User: The target is a putative 3-methyladenine DNA glycosylase from the Cyanobacteriota/Melainabacteria group: MPRSGPPVSKKALKPLPKGFFKQDTLAVARQLLGQWLVVPNADQGQPGIFEIVETEAYTQDDPSCHAFNGPKGRGAFLYESPGLAYVYLIYGMYHCLNVVTEPHGRGGAVLFRALAPVWYPGLAVDALTPKTAPAVLRTHGPGRLCKALGITKAGHHGIDLTSSKAPMFLAQSSAGSVPDGQIVVATRIGISKAQDWPWRFYVRQNPWVSVP

The starting binder is a nanobody: EVQLVESGGGLVQAGGSLRLFCAASGFTFSDYNMAWLRQAPGKRREWVAYIFSQGFAFYADSVRDRFTISRDNAKNTVSLQMNSLKPEDTAIYFCAARLATQRGTILTISDYSHWGQGTQVTVSS

Structure prediction before any mutation:
Amino acid sequence: MPRSGPPVSKKALKPLPKGFFKQDTLAVARQLLGQWLVVPNADQGQPGIFEIVETEAYTQDDPSCHAFNGPKGRGAFLYESPGLAYVYLIYGMYHCLNVVTEPHGRGGAVLFRALAPVWYPGLAVDALTPKTAPAVLRTHGPGRLCKALGITKAGHHGIDLTSSKAPMFLAQSSAGSVPDGQIVVATRIGISKAQDWPWRFYVRQNPWVSVP
Amino acid sequence: EVQLVESGGGLVQAGGSLRLFCAASGFTFSDYNMAWLRQAPGKRREWVAYIFSQGFAFYADSVRDRFTISRDNAKNTVSLQMNSLKPEDTAIYFCAARLATQRGTILTISDYSHWGQGTQVTVSS
Repeated sequence: MPRSGPPVSKKALKPLPKGFFKQDTLAVARQLLGQWLVVPNADQGQPGIFEIVETEAYTQDDPSCHAFNGPKGRGAFLYESPGLAYVYLIYGMYHCLNVVTEPHGRGGAVLFRALAPVWYPGLAVDALTPKTAPAVLRTHGPGRLCKALGITKAGHHGIDLTSSKAPMFLAQSSAGSVPDGQIVVATRIGISKAQDWPWRFYVRQNPWVSVP
Repeated sequence: EVQLVESGGGLVQAGGSLRLFCAASGFTFSDYNMAWLRQAPGKRREWVAYIFSQGFAFYADSVRDRFTISRDNAKNTVSLQMNSLKPEDTAIYFCAARLATQRGTILTISDYSHWGQGTQVTVSS
């Protein structure tokens, strides 16, 4: 297929800076709500844009975090540079996408649990719900969003989510972070330890949230 | 009074070009993302092109090699340069505005708060 139209300028899509991810993990998890996850080459050079609507925080002091026992095994990656993608396969069938947080030498990550579509190339429908969305837009769940966007350990683990040259990156949205009054604070899903810690955050009344 | 007024429509032969303009007044133009939509006879209104307040632009697949949306925040205008026109591009073209802080997909027509009356484009074979 020949290239269509003038290329979409990535200069208008400003990546979140590395300094954003050096913050406390809970602050990052909250402040990522309402920002964008961008897939720059979703279709022939046009990007897909998704709003982040549900996150979970994990830190080195958290028995549910891969970093809990220090920088060893796969948890060692969480002590590396903030802003890197940490992607792993769970149960042999589901990928999970995280962003590494806090300065090098401190273990932390934010899990992306759900995304809401802002724009995707080739989309012609005038209304979307999670139930009616095409497969590529069924981003209402941590495994679902990875399946929908083709996120795998082999393809995405270790990419720099603060670089517009990466196959996906995190960007400043037009609306910015969701105000605190619009954030619901809840317990995390699918963990066996620290089950009562209120470290899951999601946008109030957003239909793309996986578990309200 | 909020207004969006389209101009530049007309009759053109296939392969030709037209430039549409949309003049905005009565609201803070830079607070809005802008779009062109079109409606052909007997068809639903369809999205054509969209431009964020910061200048980032998107296009429907059917036009993205041939059309260019642009905006001038100093003059409160949006334009649509349409090249290599085809008979299938025949439609009424509408300028529409969506608040830049509005969340959700750009394809939700009910989120567009300001609309022009439309300008006719007719492409003859």

Where does it sit?

Advisor: With each chain numbered sequentially, CDR2 residues F52, F56 and F58 cover a hydrophobic patch that includes target L13, W36, P47 and I49. Binder W47, F58, I106 and L107 gather around target W119. In CDR3, R103 forms a salt bridge with target E51, while framework R64 pairs with target D43. The structures and binding effects described here may be plausible, but all are computed and none is measured.

User: What does A100L do?

Advisor: A100L is predicted to impair binding. Binder A100, in CDR3, only grazes target S174 and A175, and with leucine there is no reliable model of the complex. The larger side chain may lack room beside that loop. The starting sequence remains the working design.

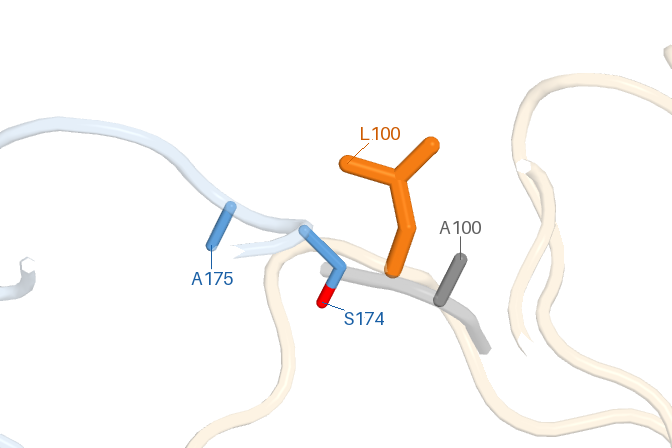
A100L beside target S174 and A175, with the old side chain gray, the new one orange and target residues blue. In every panel, a dashed line is a polar contact in that particular model; the text goes by what most predictions agree on, which may be fewer bonds.

User: What about T105L, further along CDR3?

Advisor: T105L is predicted to improve binding greatly, and this candidate becomes the working design. Threonine hydrogen-bonds to the backbone of target V118, whereas leucine lies against target L123, D126 and L128. Binder L107 also gains contact with target A124, and binder T108 a hydrogen bond to the backbone of target D126. Contacts of binder F56 with target V8 and binder T101 with target A175 are lost, but the closer, largely nonpolar fit along this target loop seems to outweigh them.

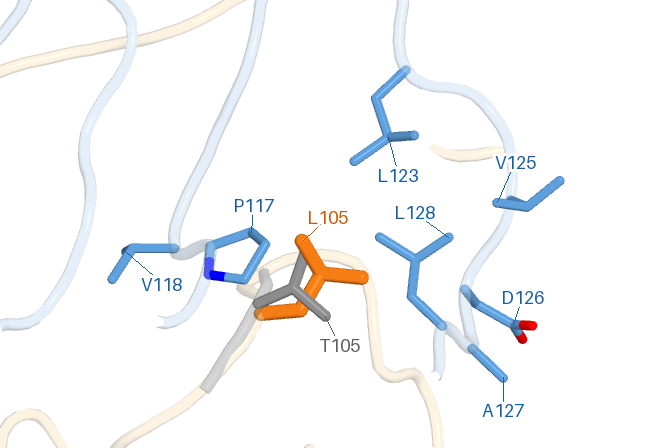
T105L with target V118, L123, D126 and L128.

User: How does F52I fare in CDR2?

Advisor: F52I is computed to be strongly unfavorable, so F52 stays. Its ring rests against target W36 and S174, and the isoleucine candidate cannot be placed with confidence. Isoleucine is also hydrophobic, which suggests that the reach or flat face of the ring matters next to the tryptophan.

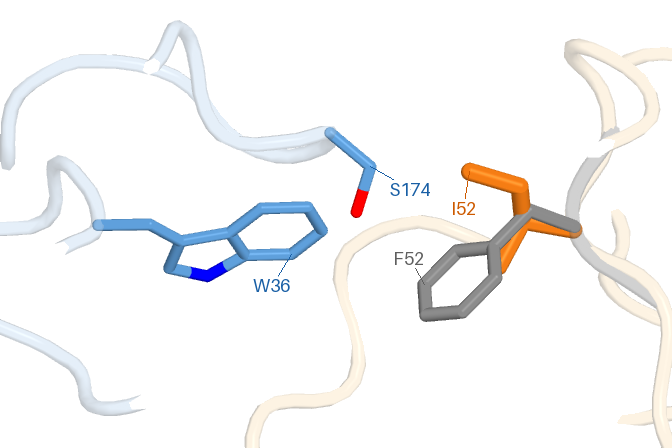
F52I overlaid on the working design's pose, with target W36 and S174.

User: And F56E?

Advisor: F56E is predicted to impair binding severely and is not kept. In the working design, F56 covers target A12, L13 and P47, all nonpolar. Glutamate yields no dependable pose, plausibly because its charge would lose contact with water without finding a partner in that patch.

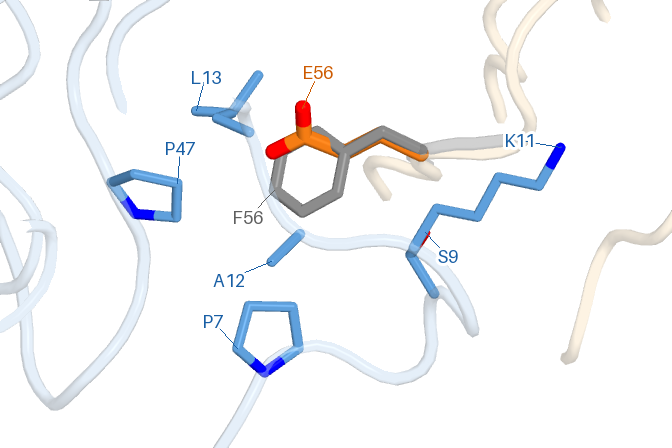
F56E overlaid on the working design's pose, with target K11, A12, L13 and P47.

User: What happens with Q54N?

Advisor: Q54N is computed to be about neutral, so the working design keeps Q54. This CDR2 glutamine brushes target K11 and S174, while the shorter asparagine settles against K11. Exchanging one amide for another at the edge of the site appears to matter little in this setting.

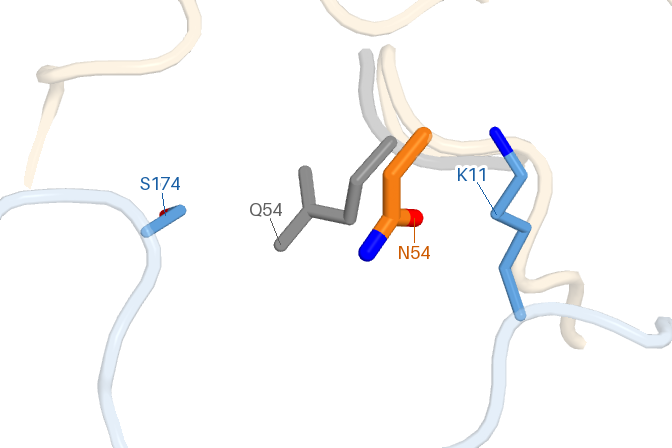
Q54N with target K11 and S174.

User: What does G104R do in CDR3?

Advisor: G104R is computed to be highly unfavorable, and glycine stays. Binder G104 lies just within reach of target E51, P117 and V118, and the arginine candidate has no trustworthy placement. There may be too little space for a long side chain, or the loop may need a backbone shape that glycine adopts most easily.

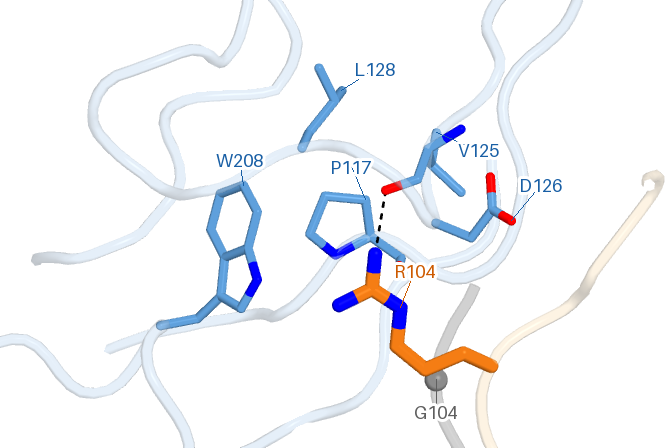
G104R with target P117, V125, D126 and L128.

User: How about I106M?

Advisor: I106M is predicted to impair binding sharply and is set aside. Binder I106, in CDR3, makes a backbone-to-backbone hydrogen bond with target V118 and leans on target W119. Methionine leaves the pose uncertain. It has the same backbone groups, so the likelier loss is the branched, less flexible shape of isoleucine, which may hold them in position.

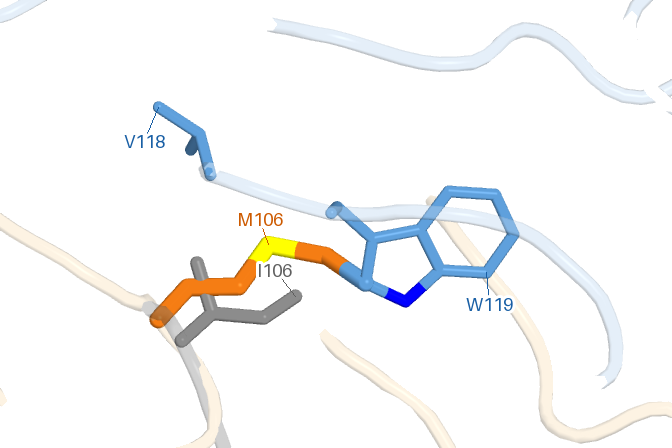
I106M with target V118 and W119.

User: What comes of F58S+L105A+I109R?

Advisor: Together they are computed to be very unfavorable, and none is carried forward. Beforehand, binder F58 contacts target P47, I49 and W119, binder L105 meets target L123, D126 and L128, and binder I109 skims target D126. No credible complex emerges afterward. Shrinking two hydrophobic side chains could weaken the packing, but that cannot be separated from the effect of adding arginine.

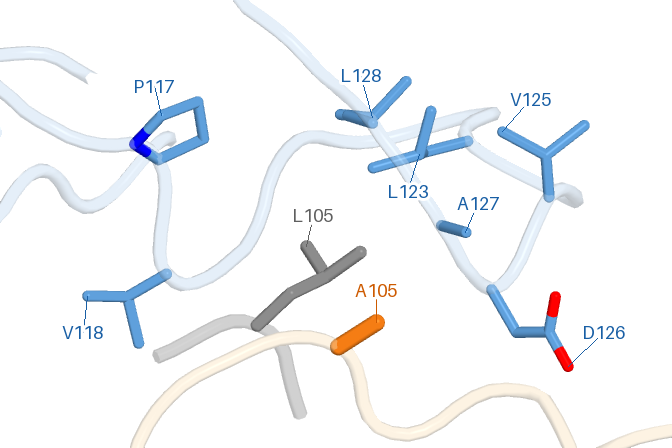
L105A overlaid on the working design's pose, with target L123, D126 and L128.

User: And Y59F+A100S+R103K?

Advisor: This candidate is predicted to impair binding heavily, leaving the working design unchanged. Binder Y59 only brushes target W119, and the backbone of binder A100 hydrogen-bonds to target S174. Binder R103 does much more, pairing with target E51 and hydrogen-bonding to the backbones of target G34, G176 and S177. Lysine keeps the charge but lacks arginine's broad array of hydrogen-bond donors. That is a possible cause, though with three replacements and no reliable pose it remains unproven.

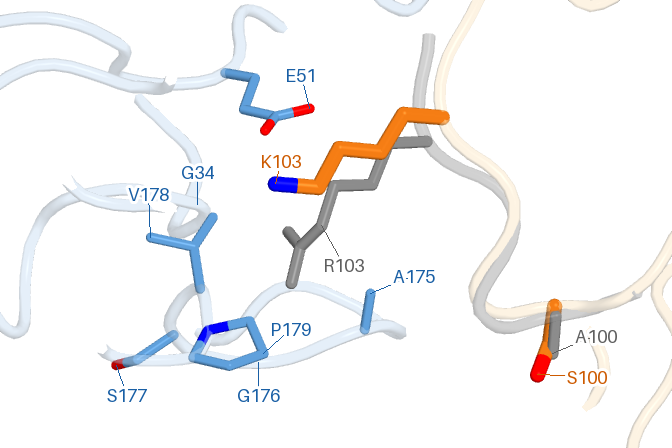
R103K+A100S overlaid on the working design's pose, with target G34, E51, G176 and S177.

User: What does F58L do?

Advisor: F58L is predicted to improve binding and joins the working design. This CDR2 leucine retains contact with target P47 and W119 while giving up I49. The backbone of binder Y59 gains a hydrogen bond to target Q46, and binder T101 regains target A175, although binder L105 loses target L128. A smaller hydrophobic side chain may let the neighboring backbone approach the target more closely.

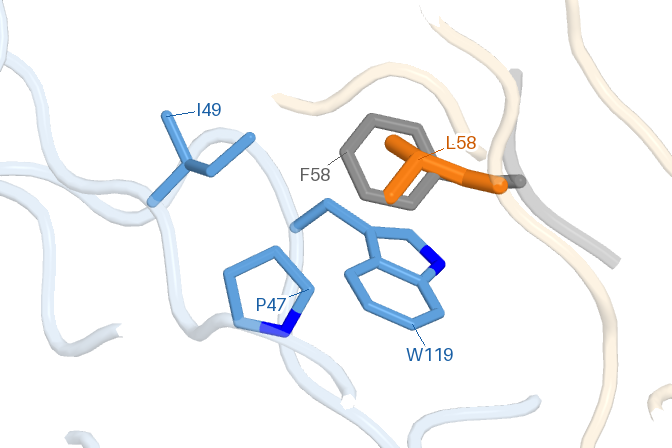
F58L with target P47, I49 and W119.

User: How does L99S+L105F+I109R compare?

Advisor: These CDR3 replacements are computed to be strongly unfavorable and are dropped. In the working design, L99 has no persistent target contact, L105 now rests on target P117, and I109 lightly touches target D126. The candidate's pose is unresolved. Phenylalanine could be too bulky at binder position 105, but either of the other changes could also be responsible.

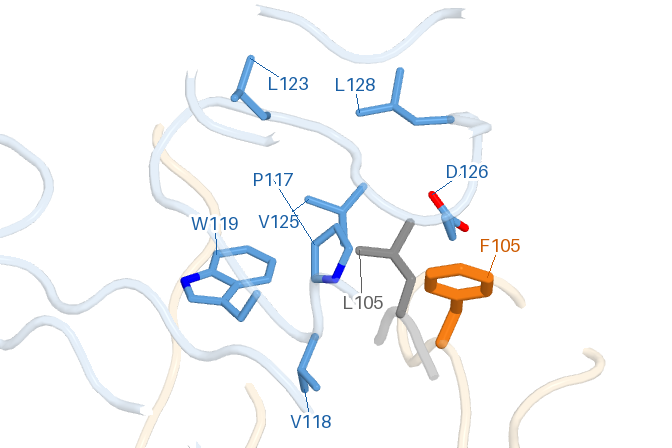
L105F with target P117, L123, D126 and L128.

User: What about I109R alone?

Advisor: I109R is predicted to impair binding greatly, so isoleucine stays. Arginine finds no lasting contact, even with the acidic target D126 that isoleucine grazes. The binder shifts, separating its L58 from target P47 and breaking the hydrogen bonds from its Y59 and D61 to target Q46 and G122, respectively. Isoleucine may support the shape of CDR3. This replacement could by itself account for the outcome of both combinations containing it, so they say little about their other replacements.

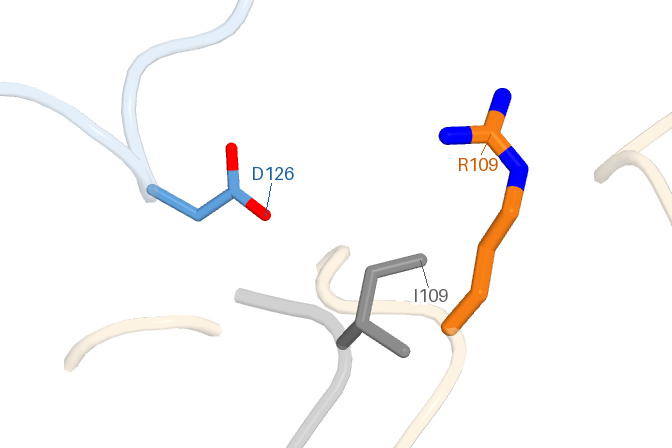
I109R with target D126.

User: What is the result of L58H+Y59Q+R103A?

Advisor: The combination is computed to be highly unfavorable and is not adopted. It puts a more polar residue where binder L58 meets target P47 and W119, alters binder Y59, whose backbone bonds to target Q46, and removes the arginine that pairs with target E51. No convincing pose is available to help apportion the loss.

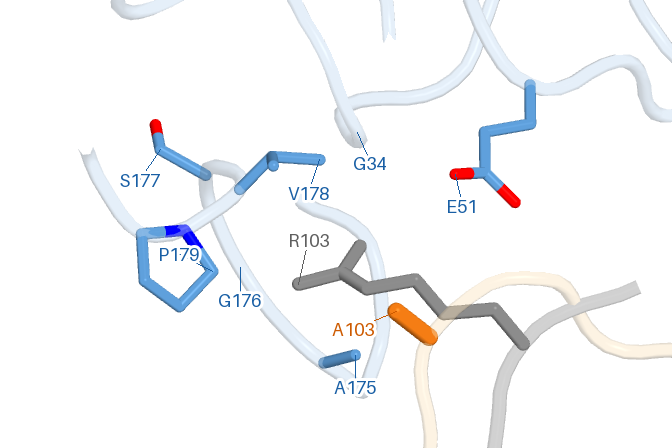
R103A overlaid on the working design's pose, with target G34, E51, A175 and V178.

User: And R103S by itself?

Advisor: R103S is predicted to impair binding severely, so R103 remains. The complex can no longer be modelled with confidence. Serine is uncharged and probably too short to span target E51, the backbones of G34, G176 and S177, and the surface of A175 and V178. This single replacement supports the importance of the arginine more directly than the combinations do.

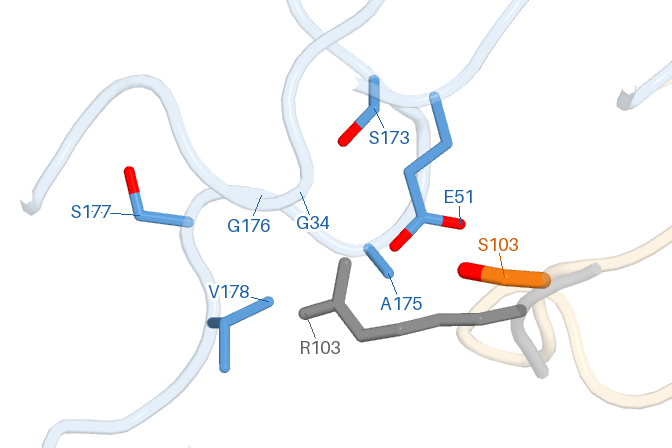
R103S overlaid on the working design's pose, with target G34, E51, G176 and S177.

User: What does G55M do in CDR2?

Advisor: G55M is predicted to leave binding essentially unchanged, and the working design keeps glycine. Binder G55 skims target V8, S9 and K11, while methionine lies against K11. Binder R64 also recovers its salt bridge with target D43, and binder L105 its contact with target L128. There seems to be room here, but the added contacts bring no clear benefit.

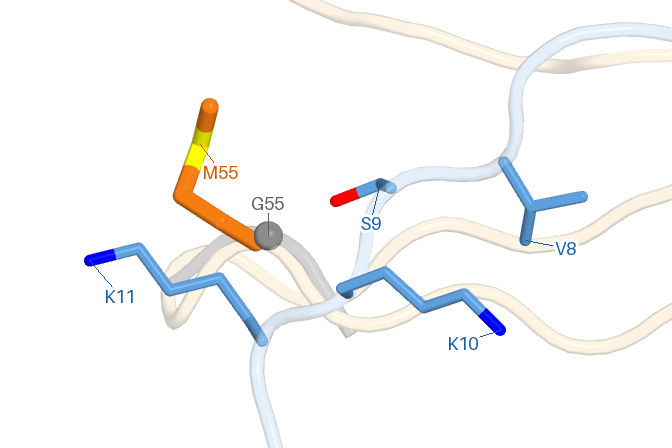
G55M with target V8, S9, K10 and K11.

User: How does Q54N fare in the present working design?

Advisor: Here Q54N is computed to be favorable, and it is carried forward. Glutamine grazes target K11, and asparagine only grazes K11 and A12. Binder R64 pairs with target D43 and binder L105 meets target L128, but the neutral G55M candidate shows those gains too, so the contacts do not readily explain the result. The same replacement is neutral before F58L, suggesting that its effect depends on the surrounding sequence.

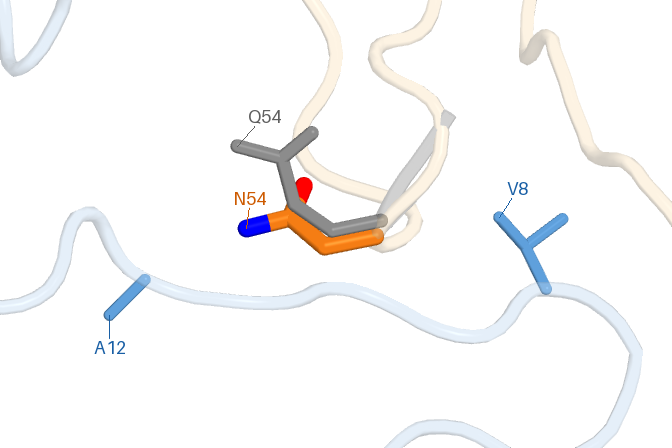
Q54N with target V8 and A12.

User: What about N33D+N54Q+F56V?

Advisor: This candidate is predicted to improve binding and becomes the working design. Binder V56 keeps the contacts with target K11, A12 and L13 but loses P47, while binder F52 gains target I49. In CDR1, N33 brushes target S174, whereas D33 has no stable target contact. The restored binder Q54 lightly touches target K11, L13 and S174. A compact valine may help CDR2 settle, but no single replacement can be credited.

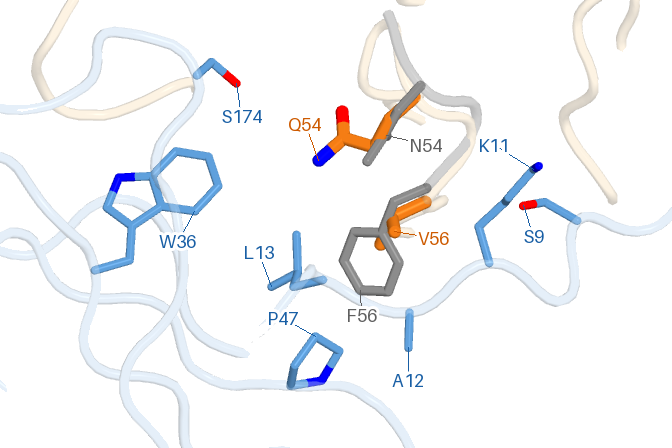
F56V+N54Q with target K11, A12, L13, P47 and S174.

User: And I106F?

Advisor: I106F is computed to be very unfavorable, so I106 stays. With phenylalanine there is no reliable pose in which to check the backbone bond to target V118 or the contact with target W119. Since methionine fares similarly, the position appears to need isoleucine's shape as well as its hydrophobicity.

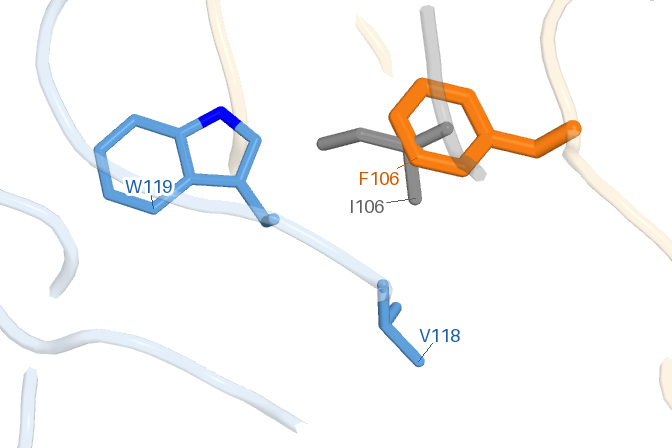
I106F with target V118 and W119.

User: Which design ranks highest overall?

Advisor: The one carrying N33D+F56V+F58L+T105L, which together are predicted to improve binding greatly over the start, with a confidently modelled interface. Its sequence is: EVQLVESGGGLVQAGGSLRLFCAASGFTFSDYDMAWLRQAPGKRREWVAYIFSQGVALYADSVRDRFTISRDNAKNTVSLQMNSLKPEDTAIYFCAARLATQRGLILTISDYSHWGQGTQVTVSS

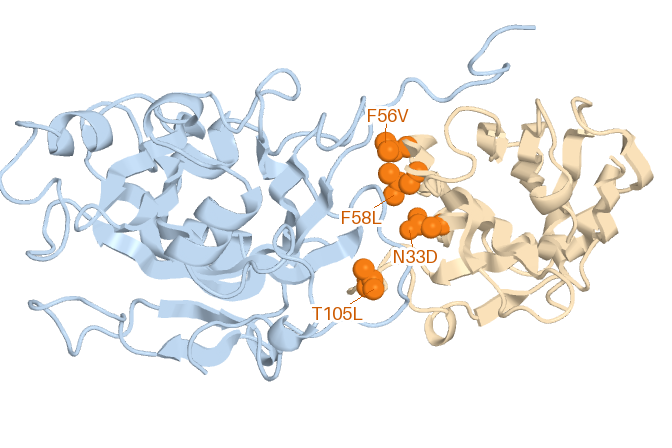
The whole final complex, with the target pale blue, the binder pale orange and side chains that differ from the start as orange spheres.

User: What does this target want from a binder?

Advisor: The predictions favor a CDR3 with arginine at 103, to engage target E51 and the nearby backbone, leucine at 105 against the target loop around D126 and L128, and isoleucine at 106 beside target V118 and W119. In CDR2, they favor phenylalanine at 52 against target W36, leucine at 58 against target P47 and W119, and a nonpolar residue at 56 beside target A12 and L13, where valine serves in the best combination. Binder positions 54 and 55 are more tolerant of the replacements tried.

They argue against glutamate at binder position 56, leucine at 100, arginine at 104 or 109, serine at 103, and methionine or phenylalanine at 106. They also favor keeping binder A100, G104 and I109, a reminder that a residue with little target contact is not necessarily free to change.